A tryptophan on a helix of the target, an acylphosphatase from Bacteroidota, lies in the middle of the site considered here. A second tryptophan sits two turns along, and an arginine-rich loop runs beside them.

The target sequence: MGLKVHYRIHVTGMVQGVGFRWSIAIEAWKRGITGYVKNISDGSVVIEAEGAREPLEEFAAWCRHGPGTWLVDNARVTEGPLAGYREFRIER

The starting design, a 94-residue minibinder: SHPYTNLSKLELKKAVLKSAKKMAASDSEEEIDRLNEKVKKLVKAYIINHGAGNAAHEIGAYLEIKTENLSEETADEIFNHFLKALKEAAAELQ

Folding the sequences together gives this model.
């Protein structure tokens, strides 16, 4: 069992819509990642994600391109303290 | 045996939506737990018949379309119930 880490991923661009948070949540599920995704009022998306470092790095890399309809301007990744998420949720 | 495996893709997706909507509207822990078990069984049937990737993407897409006119809060709650059931169903089938 590897150490878990916590990434905050802040994605800017044309990245909001009903299906975008779904795509992020499905991708997180595929990779065994817990946390949440939230739309921010400025049009950006924030993801708080926890998991093993390698899957989390791959997930963050995926977020830079997103699903086919995303138009990502920037994806900023910051490591932070563990919060202990037990599932991945779509939040407000 | 696993229930619901005789249902079509559309019947399964409709049943997941109906149950997740009821969960989102419920104040009863007992009802929510019962409905979660039902959604889990429906998702298992979809996985058995069509694969876990298809269950995630196809049910998710159906829910997205059918909740587009609901409040974001209600739609998110419906999606979260499905995501929980998907995770549990996939884990239990391994």
């Amino acid at each position: 069992m590897g150490l878990k880490v916590h990434y905050r991923i802040h994605v800017t661009g044309m990245v909001q819509g009903v299906g975008f948070r779904w795509s992020i949540a499905i991708e997180a599920w595929k990779r065994g990642i817990t946390g949440y995704v939230k739309n921010i009022s400025d049009g950006s998306v924030v993801i708080e994600a926890e998991g093993a470092r390698e899957p989390l790095e791959e997930f963050a890399a995926w977020c830079r391109h997103g699903p086919g309809t995303w138009l990502v301007d920037n994806a900023r990744v910051t490591e932070g303290p563990l919060a202990g998420y037990r599932e991945f949720r779509i939040e407000r | 045996s696993h229930p619901y495996t005789n249902l079509s893709k559309l019947e399964l997706k409709k049943a997941v939506l109906k149950s997740a909507k009821k969960m989102a509207a419920s104040d009863s822990e007992e009802e929510i737990d019962r409905l979660n078990e039902k959604v889990k069984k429906l998702v298992k049937a979809y996985i058995i018949n069509h694969g876990a990737g298809n269950a995630a993407h196809e049910i998710g897409a159906y829910l997205e379309i059918k909740t587009e006119n609901l409040s974001e809060e209600t739609a998110d709650e419906i999606f979260n119930h499905f995501l929980k059931a998907l995770k549990e169903a996939a884990a239990e089938l391994q």

At the outset, binder helix 4 lies across target residues R21, W22, A25 and W29 and the loop from R86 to R92, while helix 3 reaches I26 and W29. Every structure and binding effect described is computed, not measured. Each trial modifies the baseline, meaning the best design so far.

## Trial 1: F79→I

Binder F79, on helix 4, rests against target W22 and I90. Predicted binding after F79→I is on par with the baseline, which stays unchanged. Isoleucine reaches both partners, so a smaller hydrophobic side chain seems adequate in this background.

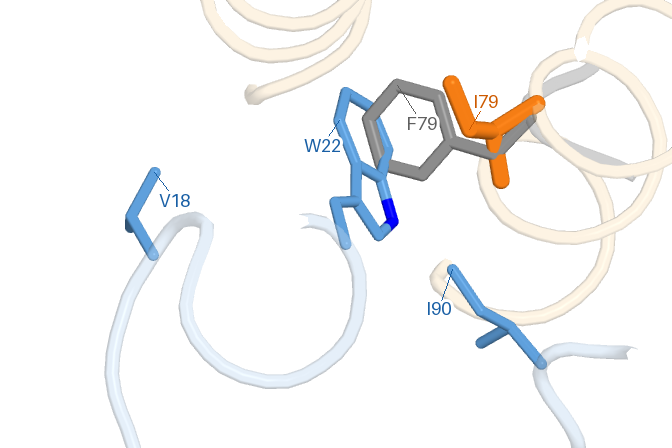
F79→I near target V18, W22 and I90, with the old side chain gray, the new one orange and target residues blue. Each close-up shows one of several predicted models, with close polar atoms joined by dashes; the text follows the consensus of the predictions, so the two can differ.

## Trial 2: L83→K

One turn along, binder L83 touches target W22, A25 and I90. Given L83→K, the binder is expected to bind about as well as before, and leucine stays. The pose shifts: lysine lies against W22 and W29, and helix 3 rearranges its contacts. Lysine's long aliphatic stem may stand in for leucine.

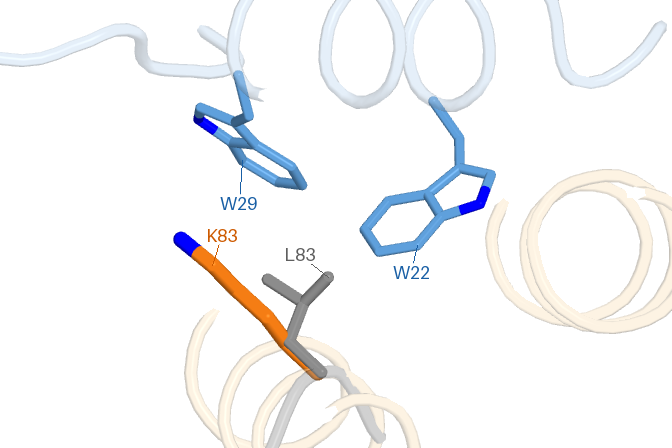
L83→K with target W22 and W29, the old binder superposed on the new pose.

## Trial 3: K84→R

Binder K84, on helix 4, only grazes target E87. K84→R appears beneficial to predicted binding and enters the baseline. Arginine forms a salt bridge with E87, which presumably outweighs its proximity to the positive charge of target R89.

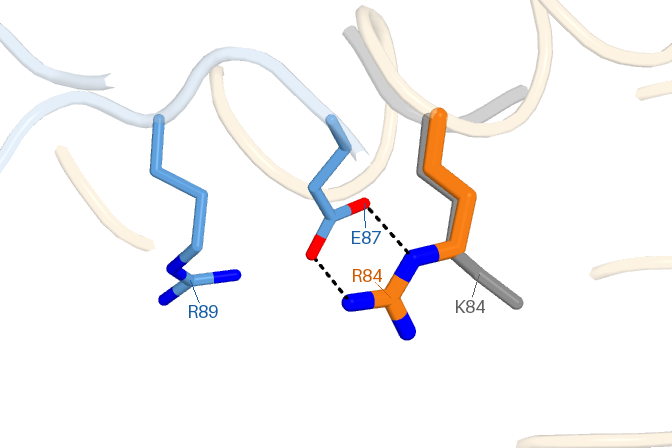
K84→R beside target E87 and R89.

## Trial 4: E64→R, D76→A, L83→E

Binder E64, on helix 3, contacts target V18, G19 and W22. On helix 4, D76 pairs with target R21, hydrogen-bonds to W22 and touches I90, while L83 meets A25 and I90. Together the substitutions leave the modelled hold far looser and are dropped. The variant cannot be placed reliably. A lost salt bridge or a carboxylate on a hydrophobic patch could be responsible, but the effects cannot be separated.

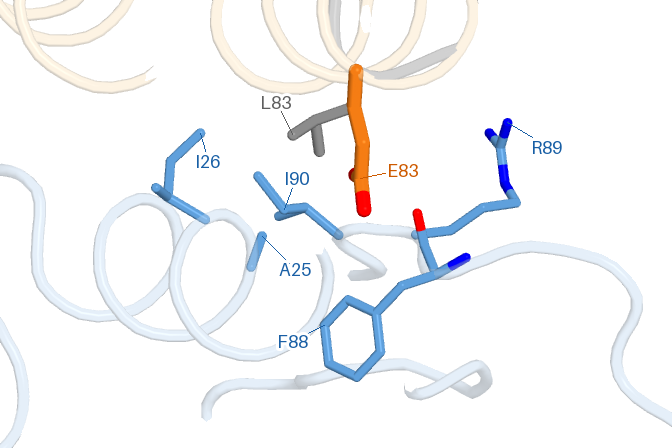
L83→E, with the variant superposed on the earlier pose, near target A25, I26 and I90.

## Trial 5: L83→G, R84→Q

Binder L83 covers target A25 and I90, and its neighbour R84 pairs with target E87. Predicted binding after both substitutions is far worse than the baseline's, so neither is kept. No dependable pose emerges. Glycine removes a side chain and tends to destabilize helices, while glutamine gives up a charge; either could contribute.

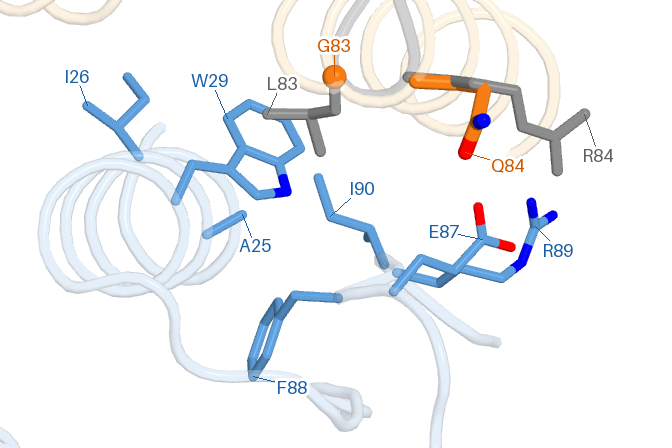
L83→G and R84→Q near target A25, I26, W29, E87 and I90.

## Trial 6: G53→V

Binder G53, in helix 3, has no persistent contact with the target. With G53→V, the binder is expected to bind better, and valine is carried forward. The contacts do not explain this: valine also lacks a steady partner, and binder A56 loses target I26.

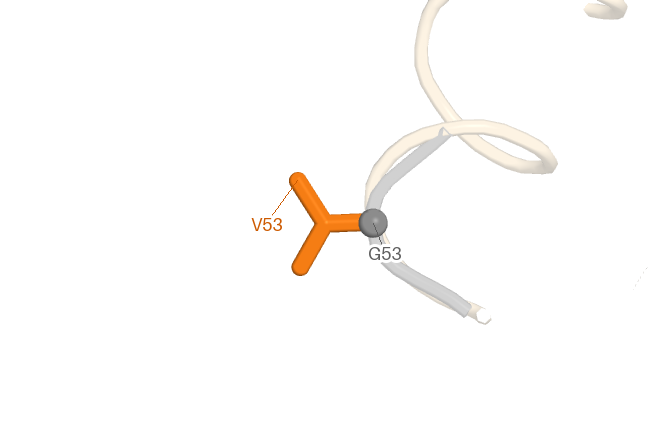
G53→V, with no target residue near enough to draw.

## Trial 7: K87→R

Binder K87, on helix 4, hydrogen-bonds to the backbone of target R86. K87→R appears to help computed binding and joins the baseline. Arginine instead lies along target E87 and forms a salt bridge with it. Its broad guanidinium group probably suits that carboxylate.

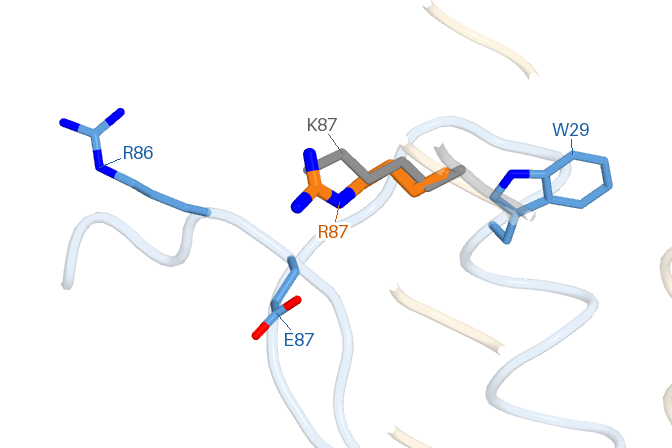
K87→R with target W29, R86 and E87.

## Trial 8: R84→K

Binder R84 pairs with target E87, close to R89. Returning it to lysine leaves the predicted hold looser, so arginine stays. Lysine scarcely reaches E87, and new interactions from binder E72 and E73 to target N39 and R92 apparently fail to compensate. This agrees with trial 3.

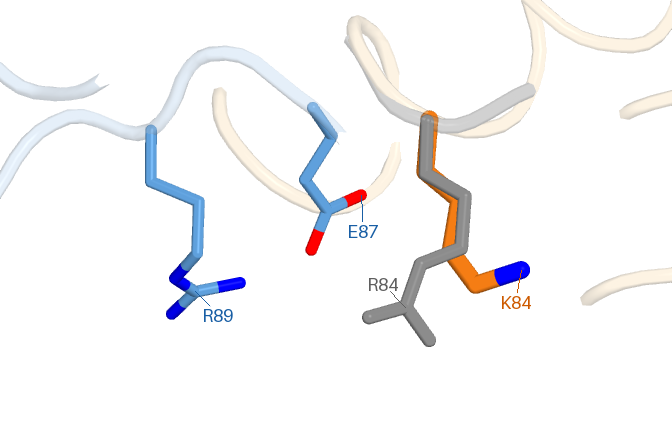
R84→K beside target E87 and R89.

## Trial 9: F79→I

Binder F79 still rests on target W22 and I90, in a baseline now carrying V53, R84 and R87. Predicted binding after F79→I is far worse, and phenylalanine stays. Isoleucine keeps both partners, as in trial 1, so the contacts do not account for the difference. Tolerance here seems to depend on the rest of the binder.

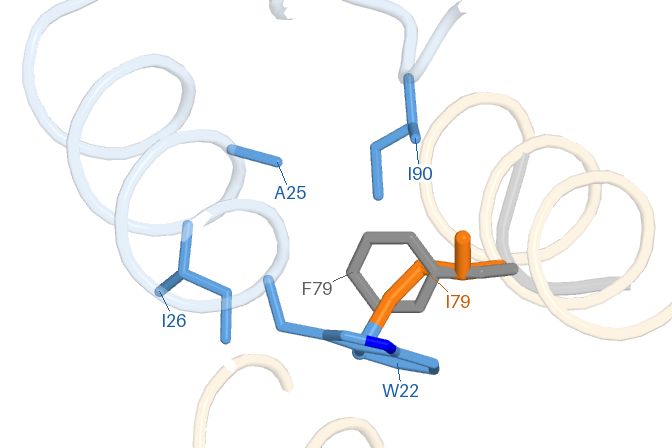
F79→I among target W22, A25, I26 and I90.

## Trial 10: A52→P, E64→L, E68→S

On binder helix 3, A52 touches target W29 and E64 skims G19 and W22; binder E68, in a loop, has no stable partner. Given all three substitutions, the binder is predicted to bind better, and all are adopted. Proline keeps W29, leucine settles against G19 and W22, serine remains unengaged, and binder H57 reaches target K30. Leucine plausibly suits the indole better than glutamate does, though its contribution is not isolated.

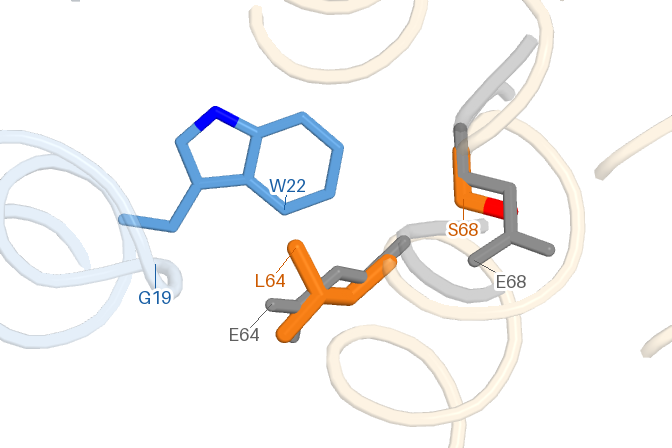
E64→L and E68→S, with target G19 and W22.

## Trial 11: D76→K

Binder D76 forms a salt bridge with target R21, hydrogen-bonds to W22 and touches I90. D76→K appears highly detrimental to modelled binding and is discarded. Lysine lies against target I90 and E91 but loses both polar interactions. A positive charge is probably unwelcome near target R21 and R92.

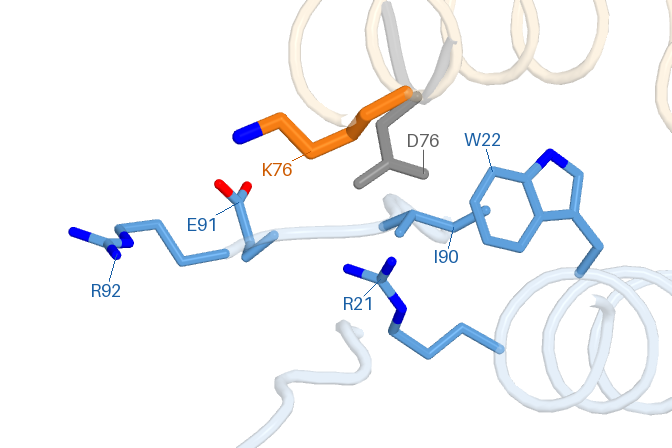
D76→K among target R21, W22, I90, E91 and R92.

## Trial 12: L86→F

Binder L86, on helix 4, leans on target W29. L86→F leaves the predicted hold much looser, so leucine remains. Phenylalanine still meets W29, but other contacts change, and binder D76 loses its hydrogen bond to target W22. The larger ring may disturb how the helix sits.

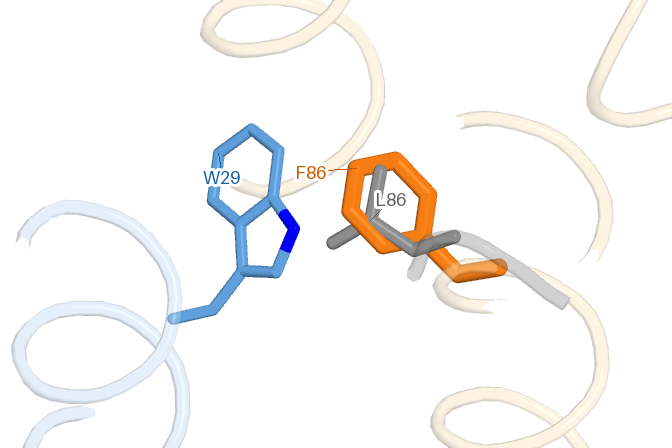
L86→F beside target W29.

## Trial 13: N80→K

Binder N80, on helix 4, touches target R89 and I90 and hydrogen-bonds to the I90 backbone. Computed binding after N80→K is far worse than the baseline's, and asparagine is retained. Lysine merely brushes I90. Losing the backbone bond is a likely cause, perhaps compounded by repulsion from R89.

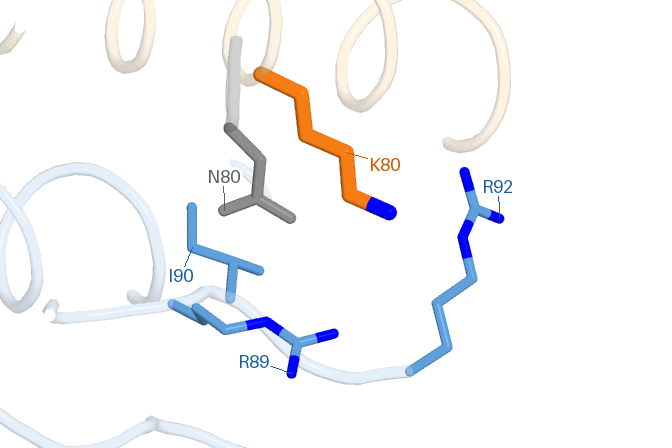
N80→K with target R89, I90 and R92.

## Trial 14: D76→E, A90→M

Binder D76 engages target R21, W22 and I90, while binder A90, late in helix 4, just reaches target W29. With both substitutions, the binder is expected to bind far worse, and the baseline stands. Glutamate pairs with target R21 and R92 but loses the W22 hydrogen bond, and methionine rests on W29. That lost bond or crowding at W29 could be responsible; the added contacts bring no net benefit.

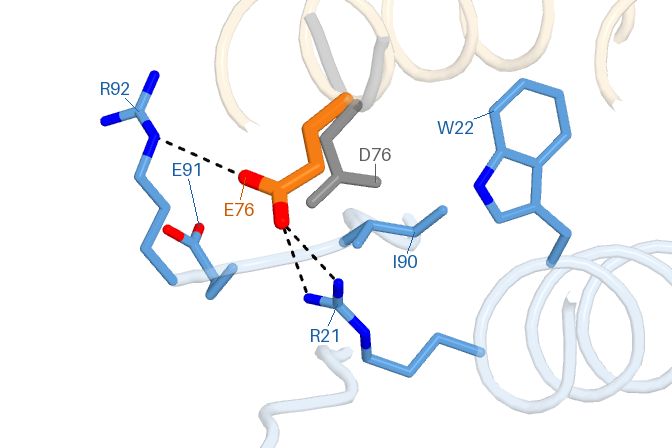
D76→E among target R21, W22, I90, E91 and R92.

## Trial 15: P52→A, L83→M

Binder P52 contacts target W29, and binder L83 now touches only target A25. The pair of substitutions appears beneficial to predicted binding and is carried forward. Alanine keeps W29, methionine spans target I26 and W29, and binder F79 gains A25. Flexible methionine may fit this hydrophobic surface better, although removing proline could also matter.

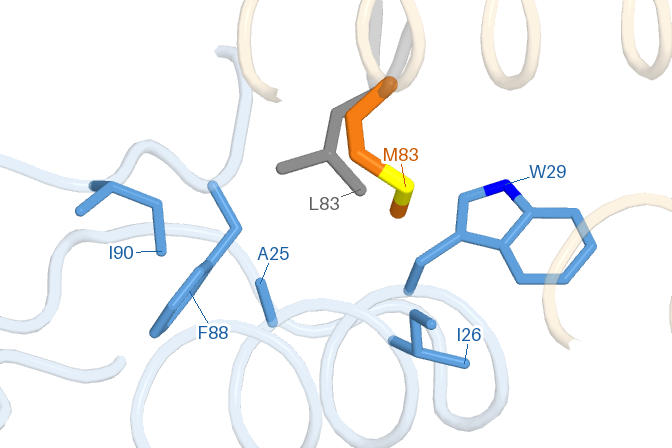
L83→M among target A25, I26, W29, F88 and I90.

## Trial 16: A52→F

Binder A52 sits against target W29. A52→F leaves the modelled hold far looser, so alanine stays. Phenylalanine touches W29 too, but binder A56 loses that contact, and binder L63 and A75 part from target W22. The bulky ring probably props the binder away.

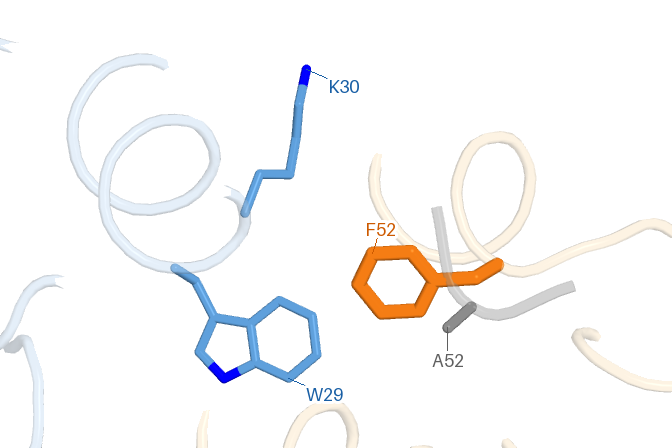
A52→F beside target W29 and K30.

## The resulting design

The best design is that of trial 15, predicted to bind far better than the start. It carries G53→V, E64→L, E68→S, L83→M, K84→R and K87→R.

Its sequence: SHPYTNLSKLELKKAVLKSAKKMAASDSEEEIDRLNEKVKKLVKAYIINHGAVNAAHEIGAYLLIKTSNLSEETADEIFNHFMRALREAAAELQ

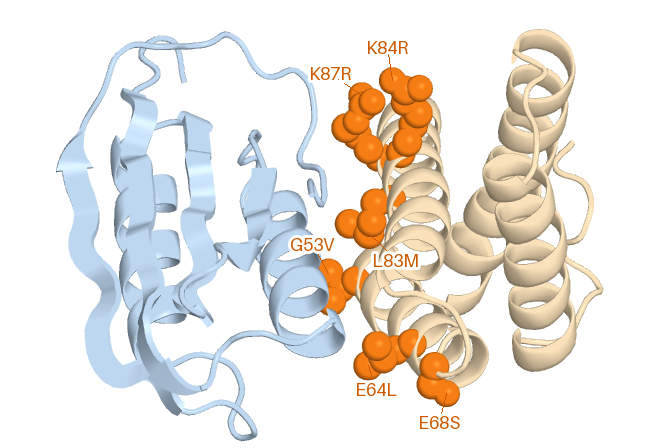
The whole final complex, target pale blue and binder pale orange, with side chains that differ from the start as orange spheres.

The predictions favor close hydrophobic cover for the target's two tryptophans. Binder L63, L64, A75 and F79 surround W22, while binder A52, A56, M83 and L86 surround W29. Position 79 is safest as phenylalanine, 86 as leucine and 52 as something small. Leucine at 64 and methionine at 83 fit this pattern, though each arrives with other substitutions. Valine at 53 is favored without any steady target contact.

Around that core, the predictions favor specific polar partners on the binder: aspartate at 76 for target R21 and W22, asparagine at 80 for the target I90 backbone, and arginine over lysine at 84 and 87 for target E87. They disfavor lysine at 76 or 80 and phenylalanine at 52 or 86. Glycine or glutamate at 83, and alanine or glutamate at 76, also look risky, though that evidence comes only from combined substitutions.